User: My starting design is an antibody Fv against a HEAT repeat domain-containing protein from Rothia. How does it sit?

Target: MGEELKRVVAYKLLSADRDTVIDGLMEMVFAVGDVTWVSEQLCEQADSADTGVSSLAITCFGHLAQLHQQVGDTSRIFQLLRDKHRSPVPDIRGAAEDAMEDISVFMGIDLRKK

Starting design: VH: EVQLVQSGAEVKKPGSSVKVSCKASGGIFLRYFYSWVRQAPGQGLEWMGGILPFFDIENYAQKFQGRVTITADESTSTAYMELSSLRSEDTAVYYCARDQNPGRLPPAGFGSWGQGTLVTVSS VL: NFMLTQPHSVSESPGKTVTISCTRSSGSIGISPVYWYQQRPGSAPTTVIYRNDRRPSGVPDRFSGSIDSSSNSASLTISGLKTEDEADYYCQSFDRNLYAAVFGGGTKLTVL

In silico complex, binder last:
């Protein structure tokens, strides 16, 4: 049942161990079918102080576009991606670029405007 | 750091199949995308396909669709590539390569490469 | 579908600087990150630049990468050339529509 998987993922996302958080991110994106719920978790993790976690969370919006042809609340998510694309942190900017490319390819929406 | 160690050279006849292995050690196997890239004698690099073992998600280059099967075995941290209906033009060195970053689907580019496996197809 | 075009060969003297180009045939070079690989004869490729302009640990800072949107190309620049830099160099990007890595044809660098 999807609710049990959500509980398992939520527990992993609270872990102090980076590898456990990364496992939770991958599990929810590839196995949880509730795009709205997953997208909300990704928004929270996109602001993680751990760049390995935040960059993967941002990249995962591209995975949602590939798997579901949607990313959740497009107004909120597209603004988040535009903001991250302007980040001075190379890994964060790169993750945003990847997510934007996936959204262009799989949803037909070009976020990379002048 | 991760090390990718491939199986040894093989000599095959046309029409047969070959299965090449790629064992990952010193790193985390499940989280990365593993690709297979071949190089014919005197030629450039050619991507064949790959797998993300975490979810057993596989993708193939159109040229090899139907002839290549890529699998992974979590218990041995080993990826496999099987190419069927071999022809003389399949003579090449076959490399496995791991994506630079975990959790990528599709991959962007490769951070680690195996040593290569020469497969010779001759009668 | 796009192609990446590299010069077939380049040569330069030790201590000098060489630039190897990688031109994308369709779509913007900036859409997908570009990787660069060095391959010495008889050896597996090794990554010398990832994501356009970053160096892996252990790669000398005389290797650098860049993108030029006006020529729709990526470049690998090697300064202070050494004889051990003599190798084949490949650029690579990923085509997300075809779900395929696309390699350039390779450039043979000769250090004279």
């Amino acid at each position: 049942m999807g609710e049990e998987l959500k509980r398992v993922v939520a527990y992993k996302l609270l872990s102090a161990d980076r590898d456990t958080v990364i496992d939770g991110l991958m599990e929810m994106v590839f196995a949880v079918g509730d795009v709205t719920w997953v997208s909300e978790q990704l928004c929270e993790q996109a602001d993680s102080a751990d760049t390995g976690v935040s960059s993967l969370a941002i990249t995962c919006f591209g995975h949602l576009a590939q798997l579901h042809q949607q990313v959740g609340d497009t107004s909120r998510i597209f603004q988040l991606l535009r903001d991250k694309h302007r980040s001075p942190v190379p890994d964060i900017r790169g993750a945003a670029e990847d997510a934007m490319e996936d959204i262009s390819v799989f949803m037909g929406i070009d976020l990379r405007k002048k | 750091e991760v090390q990718l160690v491939q199986s040894g050279a093989e000599v095959k006849k046309p029409g047969s199949s070959v299965k090449v292995s790629c064992k990952a050690s010193g790193g985390i196997f499940l989280r990365y995308f593993y690709s297979w890239v071949r190089q014919a004698p005197g030629q450039g690099l050619e991507w064949m396909g790959g797998i993300l073992p975490f979810f057993d998600i596989e993708n193939y280059a159109q040229k090899f669709q139907g002839r290549v099967t890529i699998t992974a075995d979590e218990s041995t941290s080993t990826a496999y590539m099987e190419l069927s209906s071999l022809r003389s033009e399949d003579t090449a060195v076959y490399y496995c390569a791991r994506d630079q970053n975990p959790g990528r689907l599709p991959p962007a580019g490769f951070g680690s490469w195996g040593q290569g496996t020469l497969v010779t197809v001759s009668s | 579908n796009f192609m990446l075009t590299q010069p077939h060969s380049v040569s330069e003297s030790p201590g000098k600087t060489v630039t190897i180009s990688c031109t994308r045939s369709s779509g913007s070079i900036g859409i997908s990150p570009v990787y660069w690989y060095q391959q010495r004869p008889g050896s597996a490729p090794t990554t010398v630049i990832y994501r356009n302009d970053r160096r892996p640990s252990g790669v000398p800072d005389r290797f650098s990468g860049s993108i030029d949107s006006s020529s729709n190309s990526a470049s690998l620049t090697i300064s202070g050339l050494k004889t051990e830099d003599e190798a084949d160099y490949y650029c690579q990007s990923f085509d997300r529509n075809l779900y395929a890595a696309v390699f350039g044809g390779g450039t043979k660098l000769t250090v004279l």

Expert: It lies across acidic helices. VH Leu52, Phe54, Phe55 and Ile57 cover a patch around target Met26 and Phe30, while VH Arg31 pairs with target Asp19 and Asp23. The CDR-H3 backbone hydrogen-bonds to target His63, and VL arginines meet target Asp91, Asp98, Glu101 and Asp102. Numbering is sequential along each chain. All structures and binding effects here come from computation, not measurement.

User: Verdict on VL tyrosine 99 to arginine?

Expert: The tyrosine only grazes target Gln66. The substitution is predicted to be highly beneficial, and this candidate becomes the reference for further substitutions. Arg99 lies against Gln66 and hydrogen-bonds to it, apparently outweighing losses elsewhere, including the salt bridge from VH Arg104 to target Asp98.

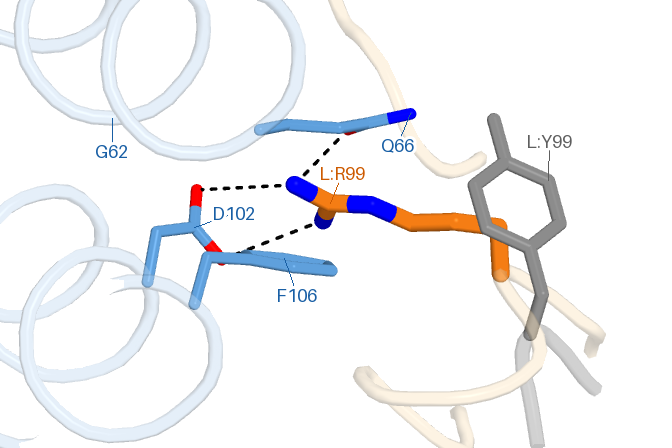
VL tyrosine 99 (gray) to arginine (orange), with target Gln66, Asp102 and Phe106 in blue. The close-ups each come from a single predicted structure, whose polar contacts are dashed; some don't hold up in repeat predictions, and the text doesn't count them.

User: Before I order VH arginine 104 to histidine with VL arginine 51 to glycine, does the pair hurt binding?

Expert: Arg104 rests on target Leu56 and Thr59, while Arg51 engages target Gly94 and Asp98. Yes, predicted binding suffers greatly. No reliable pose emerges, and this candidate cannot separate the two effects.

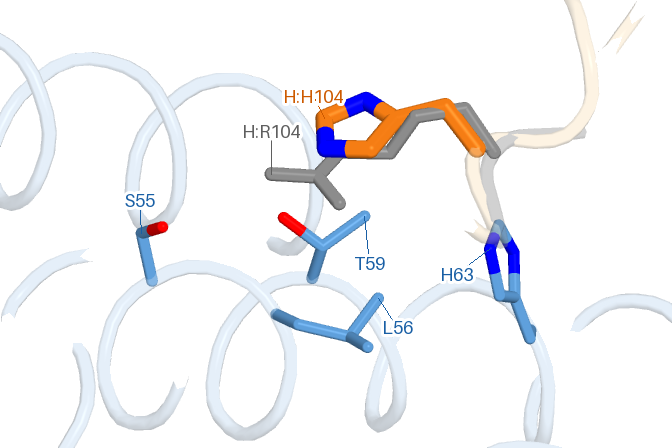
VH arginine 104 to histidine, with target Leu56, Thr59 and His63.

User: Is the VH arginine 31 to asparagine candidate a poorer binder than the reference?

Expert: Arg31 touches target Asp19 and Met26 and forms a salt bridge with Asp23. Yes, it is predicted to be much poorer. Asparagine manages only a hydrogen bond to Asp23, suggesting that both length and positive charge matter.

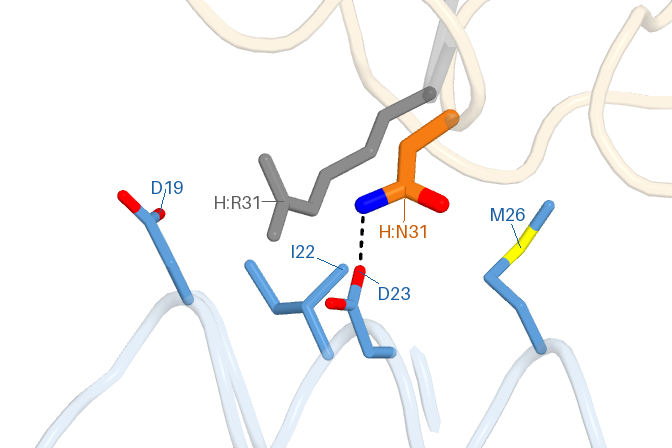
VH arginine 31 to asparagine, with target Asp19, Asp23 and Met26.

User: Is VH arginine 31 to phenylalanine, with VH phenylalanine 55 to tryptophan, predicted to strengthen or weaken binding?

Expert: Arg31 has those same contacts, and Phe55 covers target Glu27, Phe30 and Ala31. The pair is predicted to weaken it sharply. The pose is uncertain, but lost charge and added bulk could both contribute.

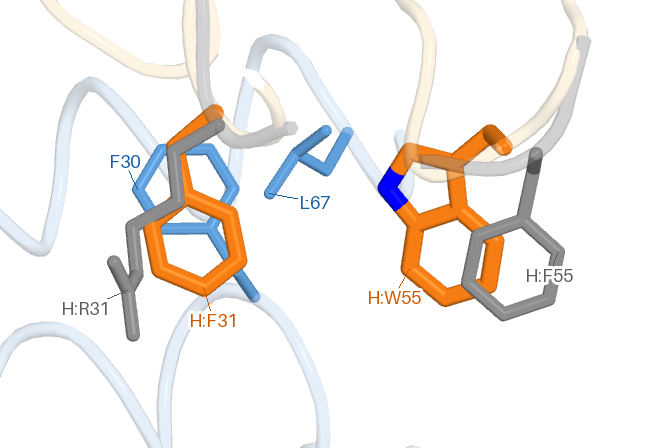
VH arginine 31 to phenylalanine and phenylalanine 55 to tryptophan, with target Phe30 and Leu67 and the old binder overlaid on the new pose.

User: Is VH arginine 104 to serine expected to increase affinity?

Expert: This arginine lies along target Leu56 and Thr59. No, a large decrease is expected. There is no dependable pose to inspect, though serine is plausibly too short to replace that packing.

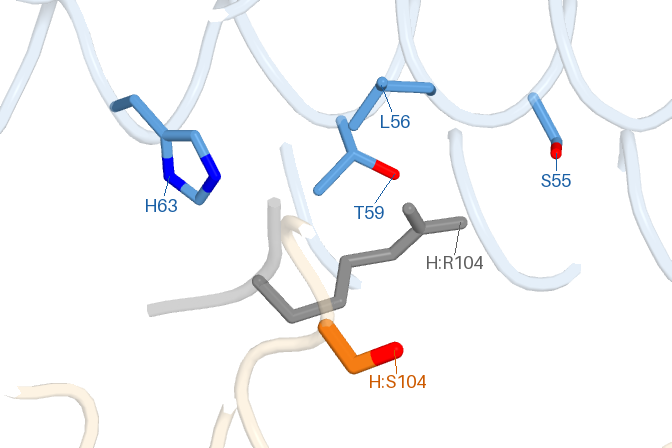
VH arginine 104 to serine, with target Leu56 and Thr59.

User: Any binding penalty from VH arginine 31 to tyrosine plus VH phenylalanine 54 to isoleucine?

Expert: Arg31 pairs with target Asp23, and Phe54 sits against target Met26 and Glu27. Yes, a heavy predicted penalty. The new contacts are unresolved, but the result fits a need for arginine at 31.

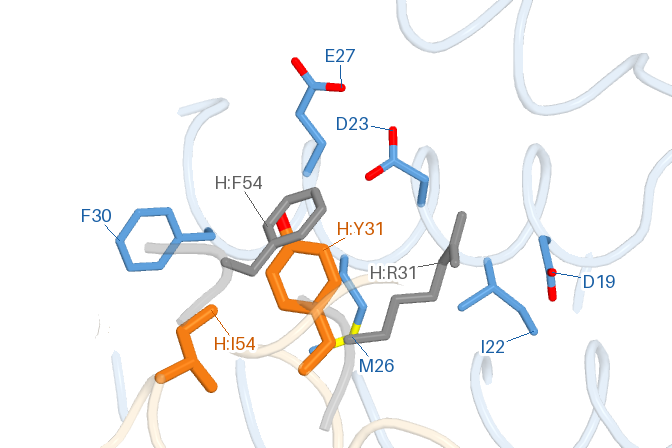
VH arginine 31 to tyrosine and phenylalanine 54 to isoleucine, with target Asp23, Met26 and Glu27.

User: Verdict on VL arginine 99 to glutamine?

Expert: Arg99 both packs against and hydrogen-bonds to target Gln66. The prediction is detrimental. Glutamine keeps the hydrogen bond but loses the packing, which seems to matter even though VH Arg104 regains its bridge to target Asp98.

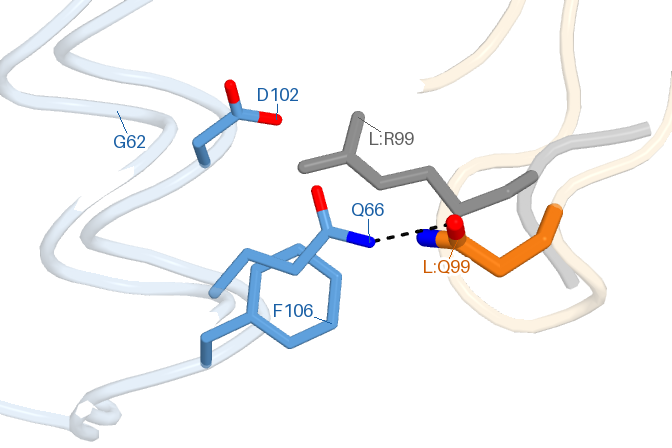
VL arginine 99 to glutamine, with target Gln66 and Phe106.

User: Before I order VH glycine 103 to alanine with VH arginine 104 to phenylalanine, does binding suffer?

Expert: The Gly103 backbone bonds to target His63, and Arg104 contacts target Leu56 and Thr59. Yes, modelled binding suffers badly. Ala103 keeps the bond and reaches target Met26, which VH Leu52 no longer touches. Phe104 meets target Thr59 and Asp98, but cannot complement the latter's charge. Either substitution could be responsible.

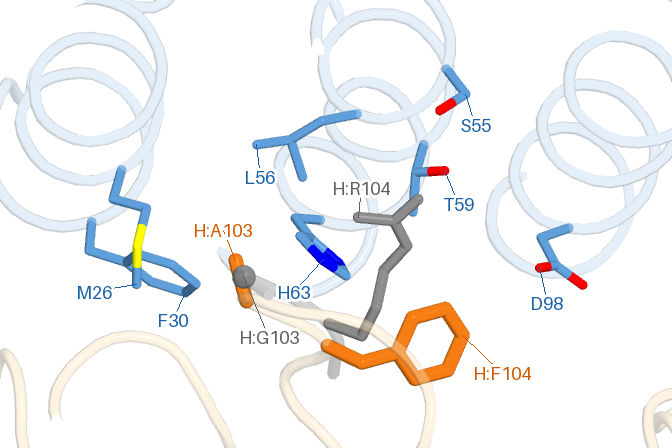
VH glycine 103 to alanine and arginine 104 to phenylalanine, with target Met26, Thr59, His63 and Asp98.

User: Does VH arginine 31 to tyrosine with VH phenylalanine 55 to tyrosine make a poorer binder?

Expert: Arg31 bridges to target Asp23, while Phe55 leans on target Glu27, Phe30 and Ala31. Yes, a far poorer one is predicted. With no trustworthy pose, the missing charge is only a likely contributor.

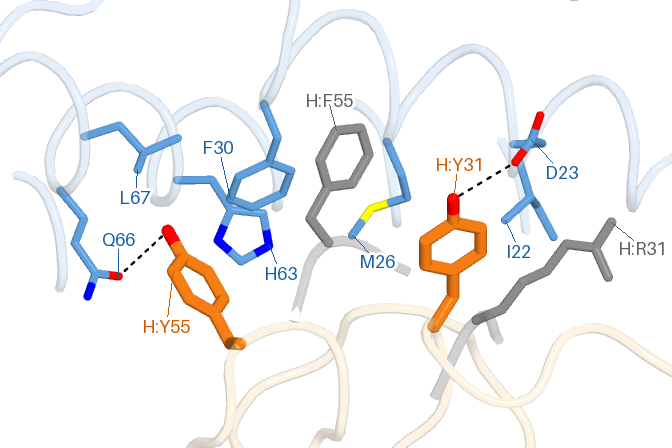
VH arginine 31 and phenylalanine 55 each to tyrosine, with target Asp23, Met26 and Phe30.

User: Would VH phenylalanine 55 to tyrosine with VL asparagine 97 to aspartate strengthen or weaken binding?

Expert: Phe55 sits on that same patch, and Asn97 brushes target Val105. The pair is predicted to weaken it greatly. Placement is uncertain; the hydroxyl may disturb packing, or the acidic target may repel the aspartate.

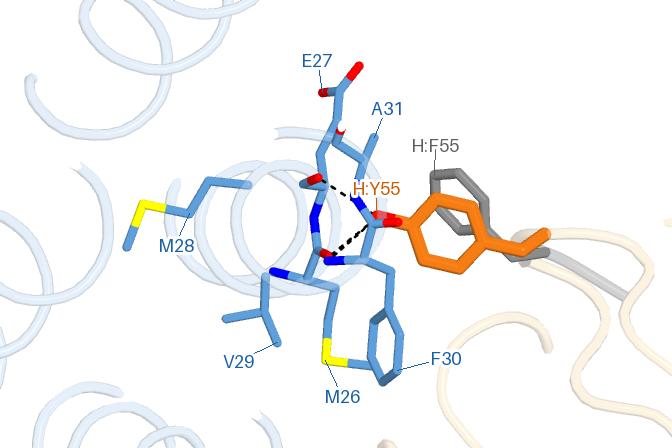
VH phenylalanine 55 to tyrosine, with target Glu27, Phe30 and Ala31.

User: Is VH proline 106 to tyrosine expected to increase affinity?

Expert: The proline has no lasting target contact. Yes, an increase is expected, and this becomes the reference. Tyr106 rests against target Asp102 and hydrogen-bonds to it, probably explaining the gain. Nearby contacts shift too, with VH Arg104 leaving target Thr59 and pairing with Asp98.

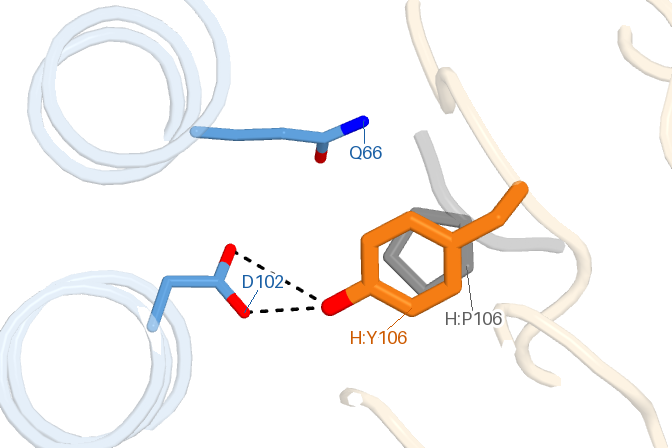
VH proline 106 to tyrosine, with target Gln66 and Asp102.

User: Any binding penalty from VH leucine 30 to lysine?

Expert: The leucine makes no consistent contact with the target. No penalty; it is a predicted bonus, and the reference now carries it. Lys30 forms a salt bridge with target Asp23, likely reinforcing VH Arg31 at this acidic spot.

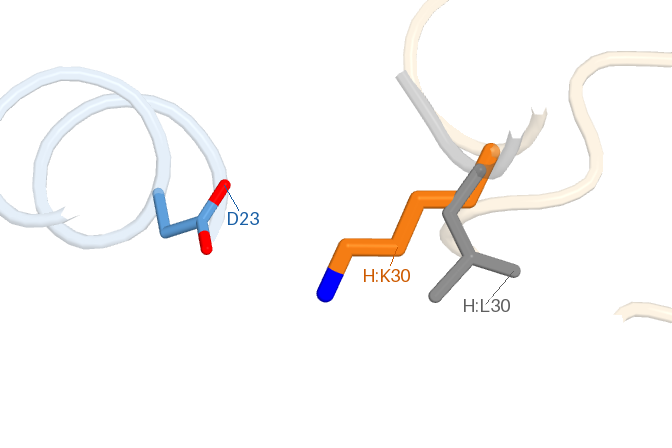
VH leucine 30 to lysine, with target Asp23.

User: Verdict on VH isoleucine 28 to threonine?

Expert: Ile28 lies against target Asp19. The prediction is neutral, so the reference keeps isoleucine. Threonine only skims Asp19, and VH Arg31 loses contact with target Ile22 and the Asp19 backbone, apparently at little cost.

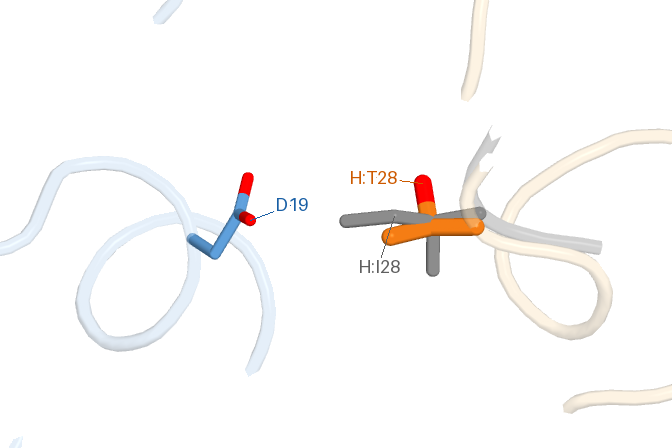
VH isoleucine 28 to threonine, with target Asp19.

User: Before I order VL glycine 30 to glutamate, does it hurt binding?

Expert: Gly30 has no stable target contact. No, it is predicted to be essentially neutral, and glycine stays. Glutamate just reaches target Arg112, probably too lightly to matter.

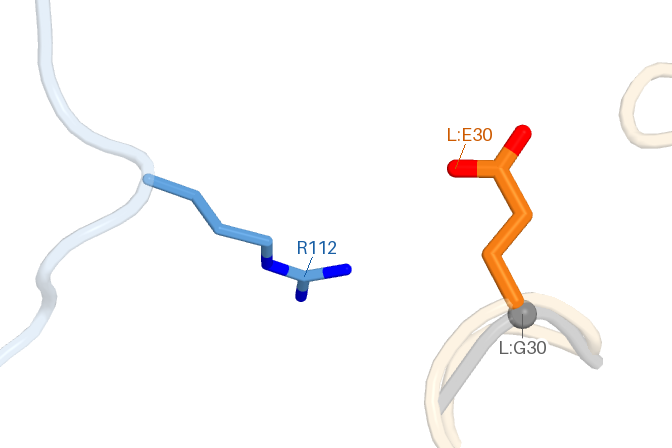
VL glycine 30 to glutamate, with target Arg112.

User: Is the candidate with VH proline 102 to glutamate and VL isoleucine 31 to serine a poorer binder?

Expert: Pro102 grazes target Leu56, as Ile31 does target Glu101. No, it is a better predicted binder, and both substitutions enter the reference. Glu102 settles against target Ile22, while Ser31 remains marginal at Glu101. The new packing may help, but neither substitution is tested alone.

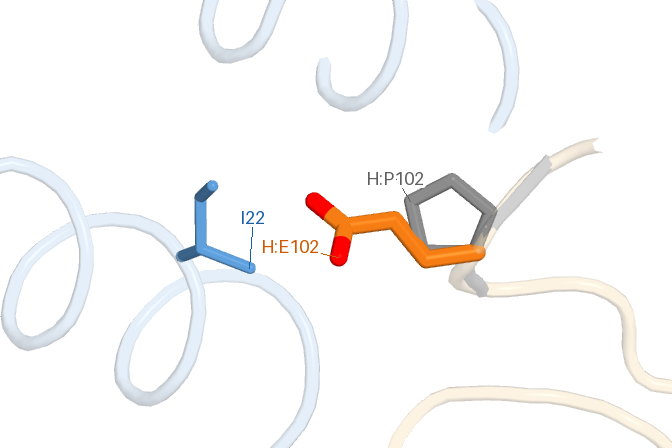
VH proline 102 to glutamate, with target Ile22.

User: Is VH arginine 31 to leucine with VH leucine 52 to glycine predicted to strengthen or weaken binding?

Expert: Although close to the like-charged target Arg18, VH Arg31 now bridges to target Asp19 and Asp23 and touches Ile22 and Met26. Leu52 also touches Met26. The pair is predicted to weaken it severely. Leu31 retains only Ile22, Gly52 loses contact, and VH Glu102 leaves Ile22. Lost charge pairing and lost packing probably both contribute.

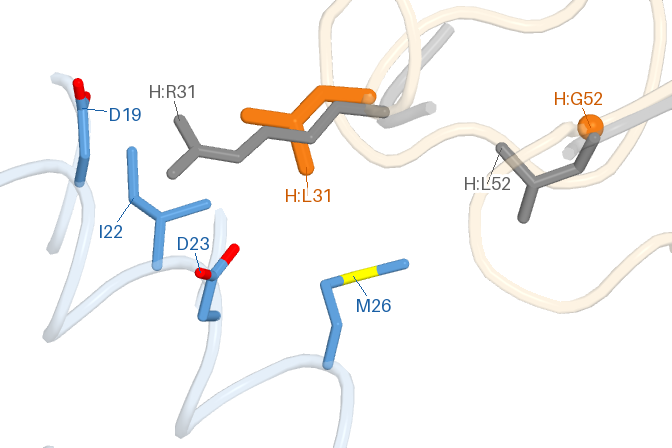
VH arginine 31 to leucine and leucine 52 to glycine, with target Asp19, Ile22, Asp23 and Met26.

User: Which candidate is best overall?

Expert: The one carrying VH Lys30, Glu102 and Tyr106 with VL Ser31 and Arg99. It is predicted to bind far better than the start, with a confidently modelled interface.

Final design: VH: EVQLVQSGAEVKKPGSSVKVSCKASGGIFKRYFYSWVRQAPGQGLEWMGGILPFFDIENYAQKFQGRVTITADESTSTAYMELSSLRSEDTAVYYCARDQNEGRLYPAGFGSWGQGTLVTVSS VL: NFMLTQPHSVSESPGKTVTISCTRSSGSIGSSPVYWYQQRPGSAPTTVIYRNDRRPSGVPDRFSGSIDSSSNSASLTISGLKTEDEADYYCQSFDRNLRAAVFGGGTKLTVL

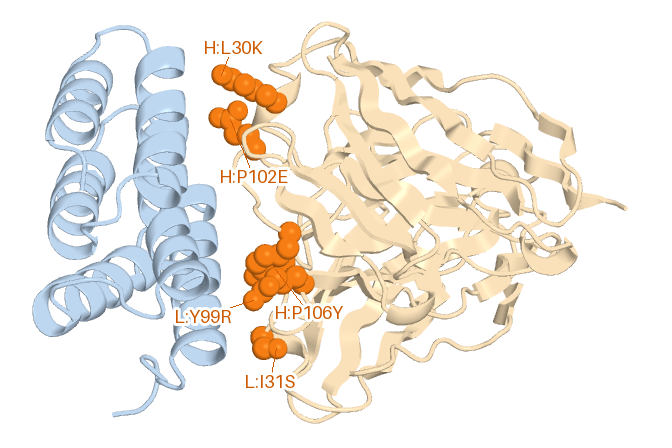
The whole final complex, with the target pale blue, the binder pale orange and side chains that differ from the start as orange spheres.

User: What does this target want from a binder?

Expert: The predictions favor long, positive side chains facing its acids: VH Lys30 and Arg31 at the target's Asp19 and Asp23 patch, and VH Arg104 with VL Arg51, Arg54 and Arg96 along target Asp91, Asp98 and Asp102. They also favor hydrophobic cover of target Met26 and Phe30 by VH Leu52, Phe54, Phe55 and Ile57, though none of these is varied alone. Around target Gln66 and Asp102, they reward side chains able to both pack and hydrogen-bond, as VL Arg99 and VH Tyr106 can.

VH 28 and VL 30 appear tolerant. The predictions argue most clearly against replacing VH Arg31 or Arg104 with short, neutral residues, and suggest caution in reshaping the hydrophobic cluster.